The target is a Roadblock/LAMTOR2 domain-containing protein from Stenotrophomonas: MGTPSSNVDSAALETELDQVINRSVGISMLLVSTADGRAIAHRSLNKLDPRRLSAMSNSFLTLGETLSRELGLSTADYVTMSTSQGSMVLVRVAADRPYTLAALGHADTSLAILLYAARDAAARIKQLL

The starting design is a 63-residue minibinder: SSISFAELLERLAEAAEGASPAERARFRRLQRQLREVMRRIFEAAFPGNPDGFEDFRVYLYVN

Computed backbone of the complex, before any changes:
């Protein structure tokens, strides 16, 4: 029964990402990737390099996990990143295999609102993974 | 609870204090890798705004 991971329906994922962006205030980008850094679905209101962002985000999570083990720290459930230009959150999505959801927010969107929306989106897309 | 990226780097520096020269070198390489990946994430997510990296704040939320 070990069916390959190619069963993920990227079109269905991207339809759900569209719906999340349309009903959420201030999300400008959603990106779903495998934990090894491959982009599988995205929607963005602005120009985005989804392959580069997926690779770098998951490299950060992997390096962070390695250092957490070295320092005796727990593994992060979420990561937030913020500047004066906006924010991004990374949320782990535990399905048949590990995935990552990245959400980018506009400068006017509070981090708390972005994180809440991202966690909700992660729960919705988990059903499709 | 959360830990900032800056605090993570401080804890790496503290771990290196009592470490062998080989372990110190390994910790410095990991610090460089983390900083570089973080910069590349910033560039990918917030393109065209190099001054914004000075204000780039990263927090890891642990259970």
């Amino acid at each position: 029964m070990g069916t390959p991971s190619s069963n993920v329906d990227s079109a269905a994922l991207e339809t759900e990402l569209d719906q999340v962006i349309n009903r959420s205030v201030g999300i400008s980008m959603l990106l779903v990737s495998t934990a090894d850094g491959r982009a599988i679905a995205h929607r963005s209101l602005n120009k985005l390099d989804p392959r580069r962002l997926s690779a770098m985000s998951n490299s950060f999570l992997t390096l962070g996990e390695t250092l957490s083990r070295e320092l005796g720290l727990s593994t992060a459930d979420y990561v937030t990143m913020s500047t004066s230009q906006g924010s991004m959150v990374l949320v782990r999505v535990a399905a048949d295999r590990p995935y990552t959801l990245a959400a980018l927010g506009h400068a006017d969107t509070s981090l708390a609102i972005l994180l809440y929306a991202a966690r909700d989106a992660a729960a919705r897309i988990k059903q499709l993974l | 609870s959360s830990i900032s990226f800056a605090e993570l780097l401080e804890r790496l520096a503290e771990a290196a204090e009592g470490a062998s020269p080989a372990e110190r070198a390994r910790f410095r390489r990991l610090q460089r890798q983390l900083r570089e990946v973080m910069r590349r994430i910033f560039e990918a997510a917030f393109p065209g705004n190099p001054d914004g990296f000075e204000d780039f704040r990263v927090y890891l939320y642990v259970n």

The site has a helical side and a strand side. The target's helices present M56, F60, L63, L67 and L71, a nonpolar surface flanked by R52 and E70, which the binder covers with its first two helices. Alongside, target residues D77 to S82 offer backbone hydrogen bonds to the binder's second strand, and a binder loop reaches the turn around target Q85. Every structure and binding effect described here is computed rather than measured.

The first design makes V58->S and Y61->P in the binder's second strand. V58 rests against target F60 and M81, while Y61 pairs with the backbone of target D77 and Y78. The resulting binder is predicted to be far looser than the start. Serine hardly reaches the nonpolar patch, and proline touches target A76 and Y78 without the backbone bonds. Proline has no amide hydrogen to donate, so broken pairing probably adds to the lost packing.

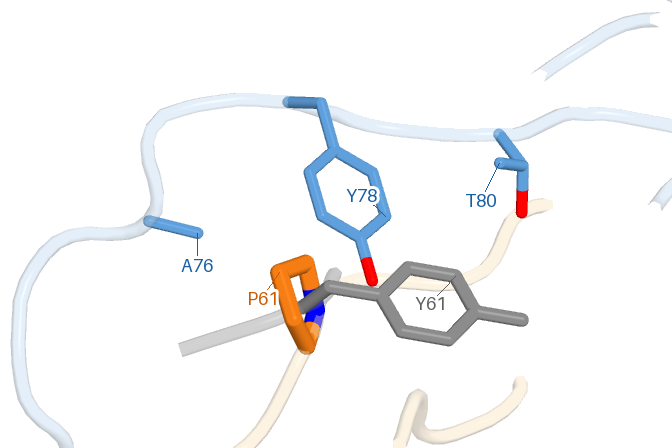
Y61->P beside target A76, Y78 and T80, with the old side chain gray, the new one orange and target residues blue. Here and below, any dashes link polar atoms that lie close in one sampled model; the description keeps to bonds found in a majority of the models.

Returning to the start, the next design tries F27->I and Y59->D. F27, in the second helix, grazes target E70, and Y59 pairs with the backbone of target T80. Against the target, these edits make for a worse predicted binder. I27 has no lasting contact, while D59 keeps the pairing. Aspartate's low preference for strands may contribute, but the contacts offer no clear cause.

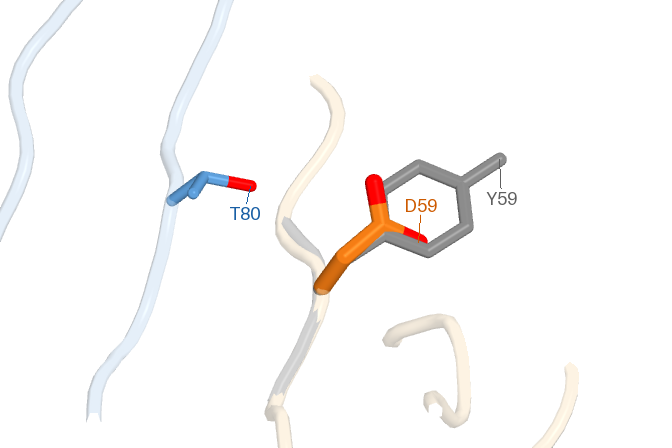
Y59->D next to target T80.

Another design combines L12->Y, A44->P, F46->A and F56->M. From the binder's helices, L12 touches target L67, and A44 meets target R52 and L53. From its loops, F46 nestles against the target's Q85 turn and L104, and F56 lies on target M81. Following these edits, the binder is expected to bind far less tightly. It shifts on the target, with Y12 reaching target E70 and the new methionine meeting target T83, while P44 and A46 keep little or no contact. Proline in a helix and the removal of a well-packed ring are both plausible causes.

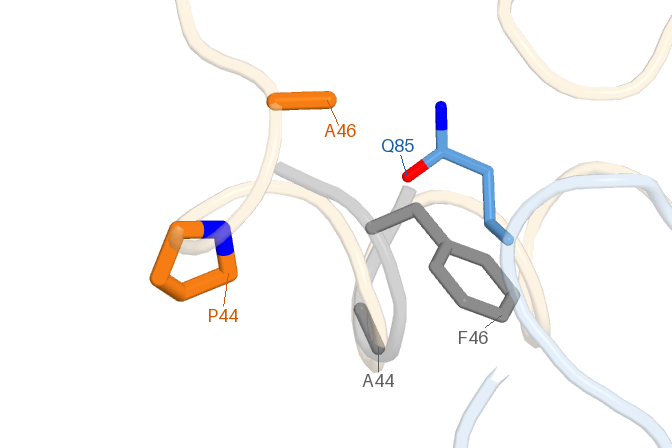
F46->A and A44->P near target Q85, with the old binder laid onto the new pose.

Next come F42->L, N49->H, Y59->F and L60->V. Binder F42 touches target T83, N49 hydrogen-bonds to target Q85, Y59 pairs with target T80, and L60 meets target A76. Predicted binding with these edits worsens sharply. L42 and F59 preserve their contacts, but H49 loses the hydrogen bond and V60 settles on target V79 instead. The lost bond and the shorter strand side chain may both matter, though neither is tested alone.

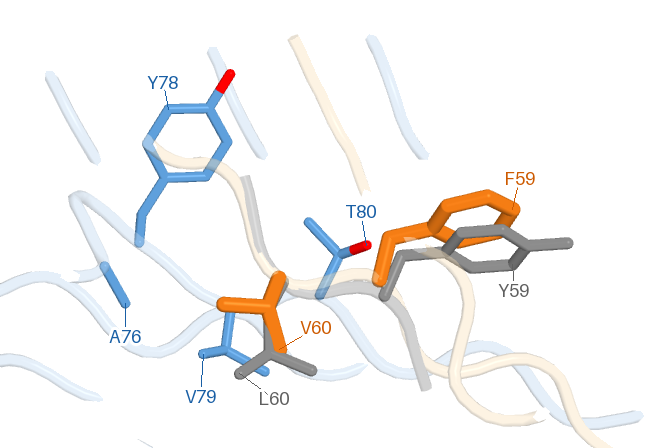
Y59->F and L60->V with target A76, Y78, V79 and T80.

R57->Q and Y59->P change two binder strand residues that pair with the backbone of target S82 and T80, respectively. This mutant is predicted to bind far less avidly than the start. It cannot be placed reliably on the target, so its contacts are unknown. A likely explanation is that proline interrupts the strand's hydrogen bonding right at its middle.

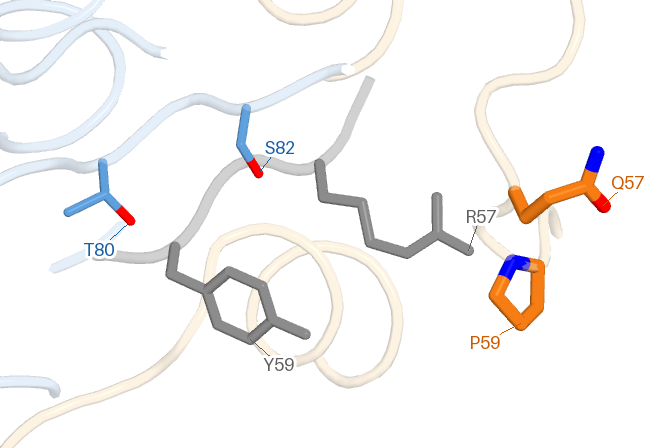
R57->Q and Y59->P with target T80 and S82, the variant laid onto the earlier design's pose.

L34->N and F56->N alter the binder's second helix, where L34 presses on target F60 and L63, and the loop where F56 covers target M81. The modelled interface after these edits is much less stable. N34 lies against target L67, and N56 makes no lasting contact. Although other binder residues pick up some packing, small polar amides probably make poor covers for these nonpolar surfaces.

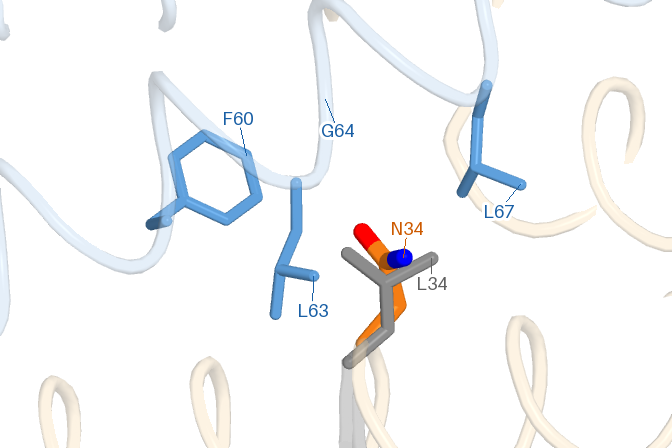
L34->N among target F60, L63, G64 and L67.

The same helix now receives Q33->L and L34->D. Q33 only brushes target L63, whereas L34 sits against both target F60 and L63. The result is predicted to be a looser binder than the start. L33 gains nothing, and D34 keeps target L63 but loses target F60. Drawing a carboxylate out of water onto a nonpolar surface is probably costly.

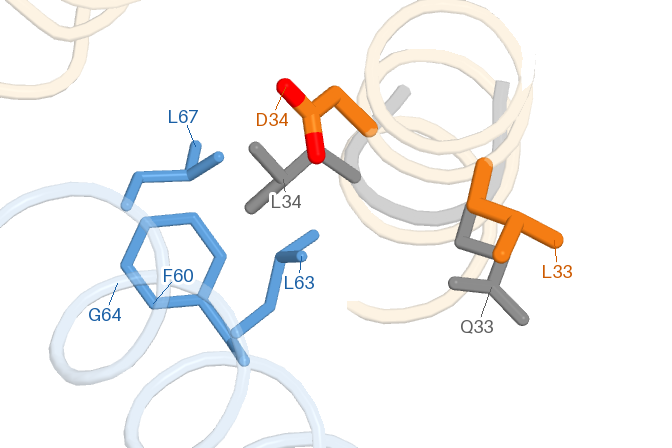
L34->D and Q33->L with target F60, L63, G64 and L67.

The next design pairs L30->I with R57->A. Binder L30 leans on target L67, and R57 bonds to the backbone of target S82. In the prediction, this pair makes for a worse binder. I30 leaves target L67 and merely skims target T66, while A57 keeps the backbone bond. Isoleucine branches closer to the backbone than leucine and may fit less well here, though the loss of arginine could also count.

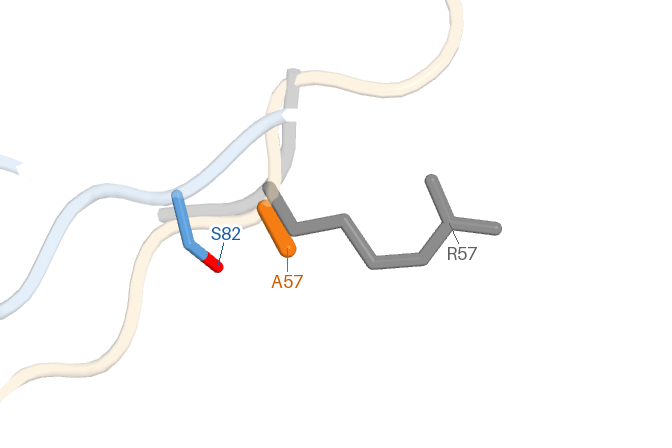
R57->A beside target S82.

I3->T, L30->Y, L34->F and Y59->M are made together. I3, in the first strand, grazes target L73; L30 touches target L67; L34 touches target F60 and L63; and Y59 pairs with target T80. Following these edits, the binder is expected to hold the target less tightly. Yet Y30 hydrogen-bonds to target E70, F34 extends to target G64 and L67, and M59 stays paired. T3 has no steady contact and binder V62 slips off target A76, but the contacts do not clearly explain the decline.

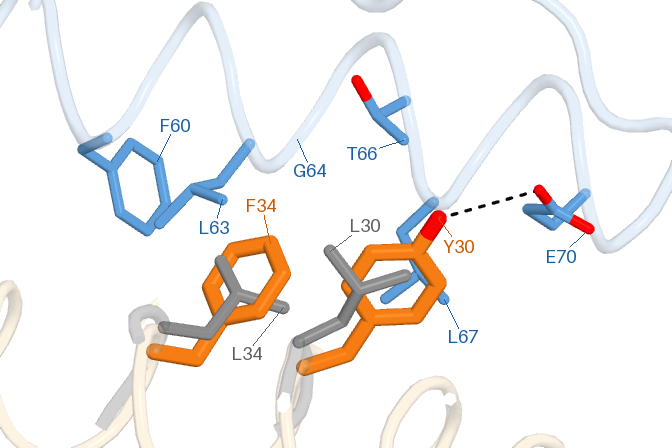
L34->F and L30->Y with target F60, L63, G64, T66, L67 and E70.

Still working from the start, a design introduces R11->Q, L12->R, Q33->K and F56->M. In the first helix, R11 touches target L71 and L12 touches target L67; further along, Q33 brushes target L63 and F56 covers target M81. Predicted binding with these edits roughly holds. Q11 keeps its contact, R12 lies along target L67 and L71 and forms a salt bridge with target E70, and K33 rests on target L63. The new methionine still covers target M81. Long, flexible side chains can apparently preserve nonpolar packing here, even when their tips are charged.

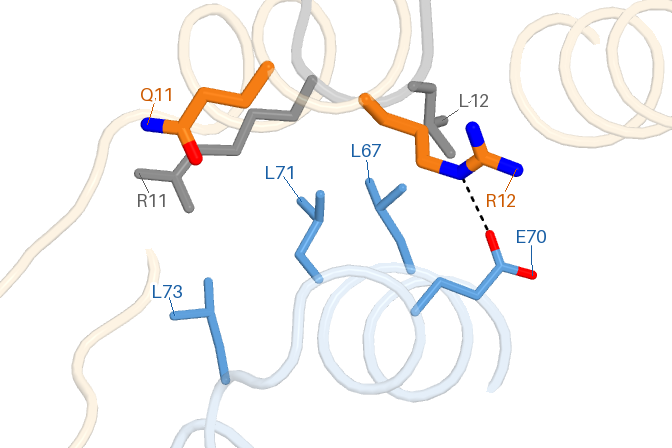
L12->R and R11->Q with target L67, E70, L71 and L73.

The start remains the best design so far, and now takes A44->I and V58->W. A44 meets target R52 and L53, and V58 meets target F60 and M81. This mutant is expected to bind less avidly. I44 adds target M56, but W58 abandons valine's partners for target G64, A76 and V79, and binder F46 loses target L104. Tryptophan may be too large for valine's place, just as serine may be too small and polar.

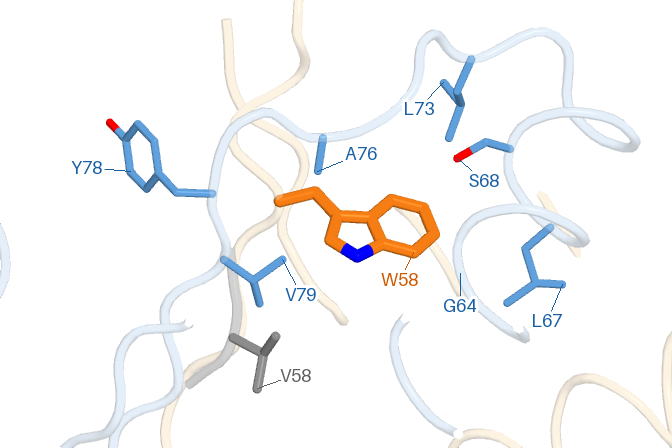
V58->W with target G64, L67, A76 and V79, the old binder laid onto the new pose.

R26->H and V62->L change the second helix, where R26 forms a salt bridge with target E70, and the second strand, where V62 touches target S74 and A76. The interface after these edits is predicted to be more stable. H26 packs against target E70 and hydrogen-bonds to it, while L62 keeps target A76. Elsewhere, binder I41 and A45 reach target M88, and binder N63 gains a backbone hydrogen bond to target S74. The benefit may come from this broader settling, and both edits are carried forward.

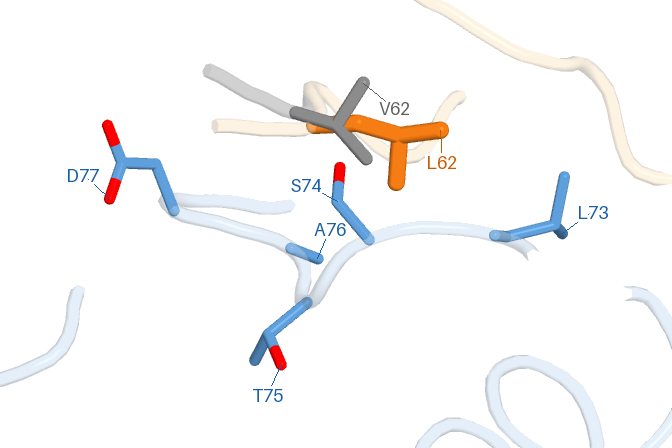
V62->L beside target L73, S74, T75, A76 and D77.

Onto this design go F5->L, A44->L, L60->F and N63->P. Here binder F5 has no steady contact, A44 meets target R52 and L53, L60 touches target F60 and A76, and N63 hydrogen-bonds to target S74 and T75. The resulting binder is predicted to be tighter than the best design so far. L5 reaches target F60, L44 adds target M56, and the binder's new F60 extends to target G64 and V79. The terminal P63 trades hydrogen bonds for packing against target S74 and D77. Fuller nonpolar coverage is a plausible reason, with target G64, which lacks a side chain, leaving room for a ring. All four edits are kept, though none can be credited alone.

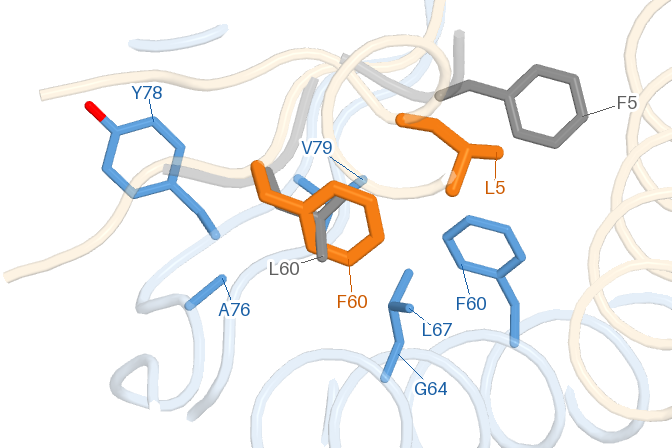
L60->F and F5->L with target F60, G64, L67, A76, Y78 and V79.

The updated binder receives V37->R and R57->M. V37, in the second helix, contacts target M56, F60 and L63, and R57 pairs with target S82. Against the target, the edits make for an essentially unchanged binder in the prediction, and they are not kept. R37 retains target F60 and hydrogen-bonds to target S59, perhaps offsetting lost packing. M57 preserves the backbone bond, which does not require arginine.

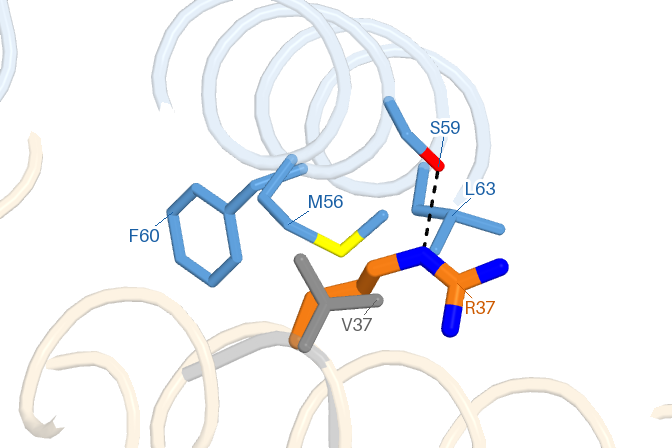
V37->R among target M56, S59, F60 and L63.

V37->F and I41->F sit a helical turn apart. V37 covers target M56, F60 and L63, while I41 fits among target M56, S57, F60 and M81. Following these edits, the binder is expected to bind much less tightly. F41 also reaches target L53 and M88, and F37 exchanges target L63 for S59. However, binder L5 loses target F60, and binder L30 loses target L63 and T66. Two rings in the middle of the interface may crowd their neighbors away from the target.

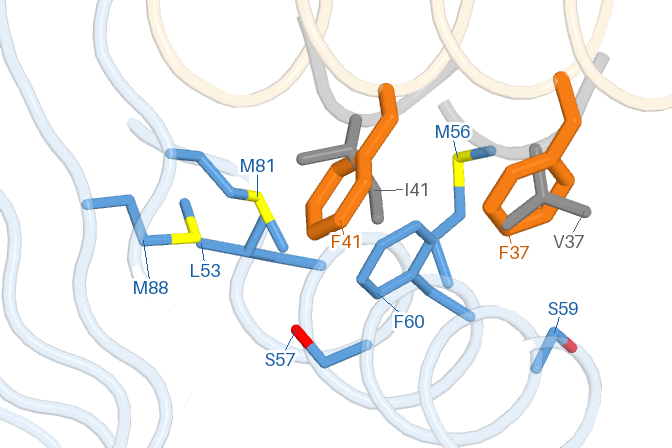
I41->F and V37->F with target L53, M56, S57, S59, F60, M81 and M88.

Another design applies L9->I and L44->F. L9, in the first helix, skims target L67, and L44 lies against target R52, L53 and M56. Computed binding with these edits worsens. I9 has no steady contact, and although F44 extends to target L48 and D49, binder L5 and V37 lose packing. The ring may exceed the useful size at position 44, but the edit at position 9 could contribute.

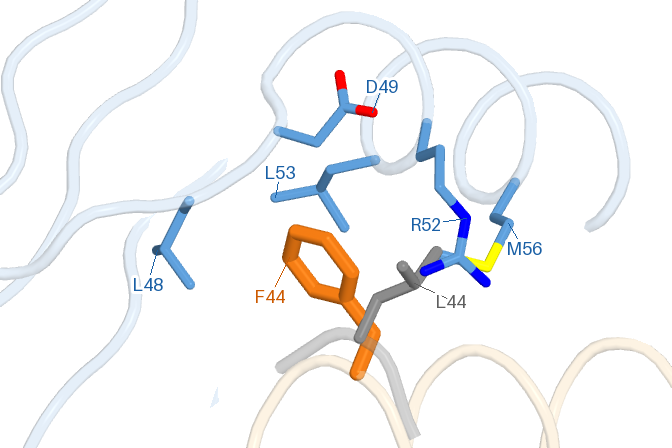
L44->F with target L48, D49, R52, L53 and M56.

A45->D and D55->S change lightly engaged residues in the binder's second and third helices. A45 grazes target M88 and L104, and D55 grazes target S82 to S84. The mutant is predicted to bind less avidly than the best design so far. S55 stays peripheral, while D45 presses on target M88 and neighboring L44 loses target L53 and M56. Placing a charge beside nonpolar target residues is the likelier cause.

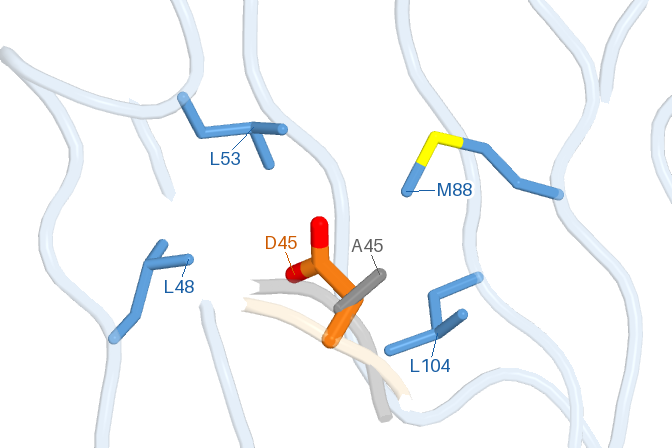
A45->D near target L48, L53, M88 and L104.

H26->F, F46->R, N49->S and L62->F make up the next design. Binder H26 hydrogen-bonds to target E70, F46 lies against the target's Q85 turn and L104, N49 touches target Q85, and L62 meets target L73 and A76. The modelled interface after these edits is far less stable. F26 cannot make histidine's hydrogen bond, R46 retains only target Q85, and S49 scarcely reaches it, although F62 adds target S74 and T75. Losing F46 is a plausible cause, consistent with the earlier design that puts alanine there.

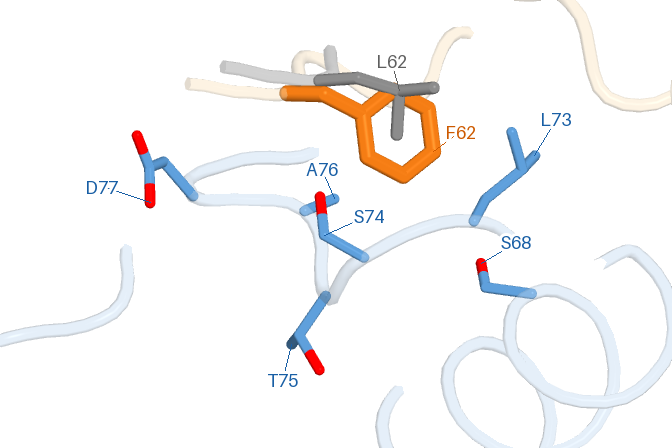
L62->F with target S68, L73, S74, T75, A76 and D77.

The best design overall carries F5->L, R26->H, A44->L, L60->F, V62->L and N63->P. It has a confidently modelled interface and is predicted to bind far better than the start.

Its sequence is: SSISLAELLERLAEAAEGASPAERAHFRRLQRQLREVMRRIFELAFPGNPDGFEDFRVYFYLP

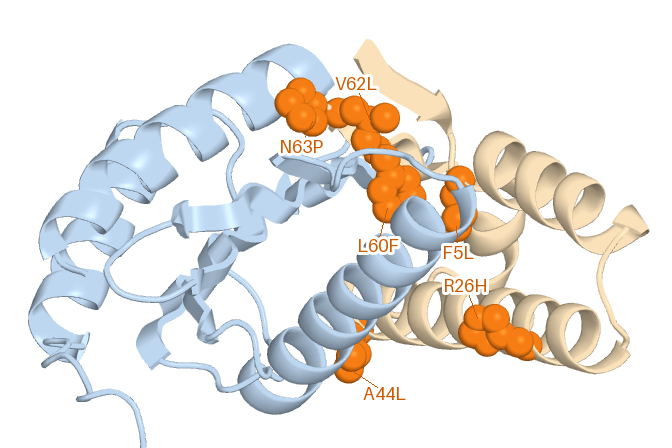
The final complex, with the target pale blue, the binder pale orange and the side chains that differ from the start as orange spheres.

Because the edits come in groups, preferences at single positions are inferences. Over the target's helices, the predictions favor medium-sized aliphatic side chains: binder L30, L34, V37, I41 and L44, covering the surface from target L53 to L67. Toward the edge, they accept long charged residues at binder positions 12 and 33 and a hydrogen-bonding histidine at 26, facing target E70. Arginine is also tolerated at 37. At the target's Q85 turn, they favor keeping binder F46 and N49.

Along the target's strand, the predictions favor unbroken backbone pairing through binder positions 57, 59 and 61, with valine at 58, phenylalanine at 60 and leucine at 62. They disfavor proline within that strand, though it is accepted at the chain's end. They also disfavor small polar or acidic residues at binder positions 34, 45 and 58, and designs that add rings at 30, 34, 37, 41, 44 or 58, even when those rings touch more of the target.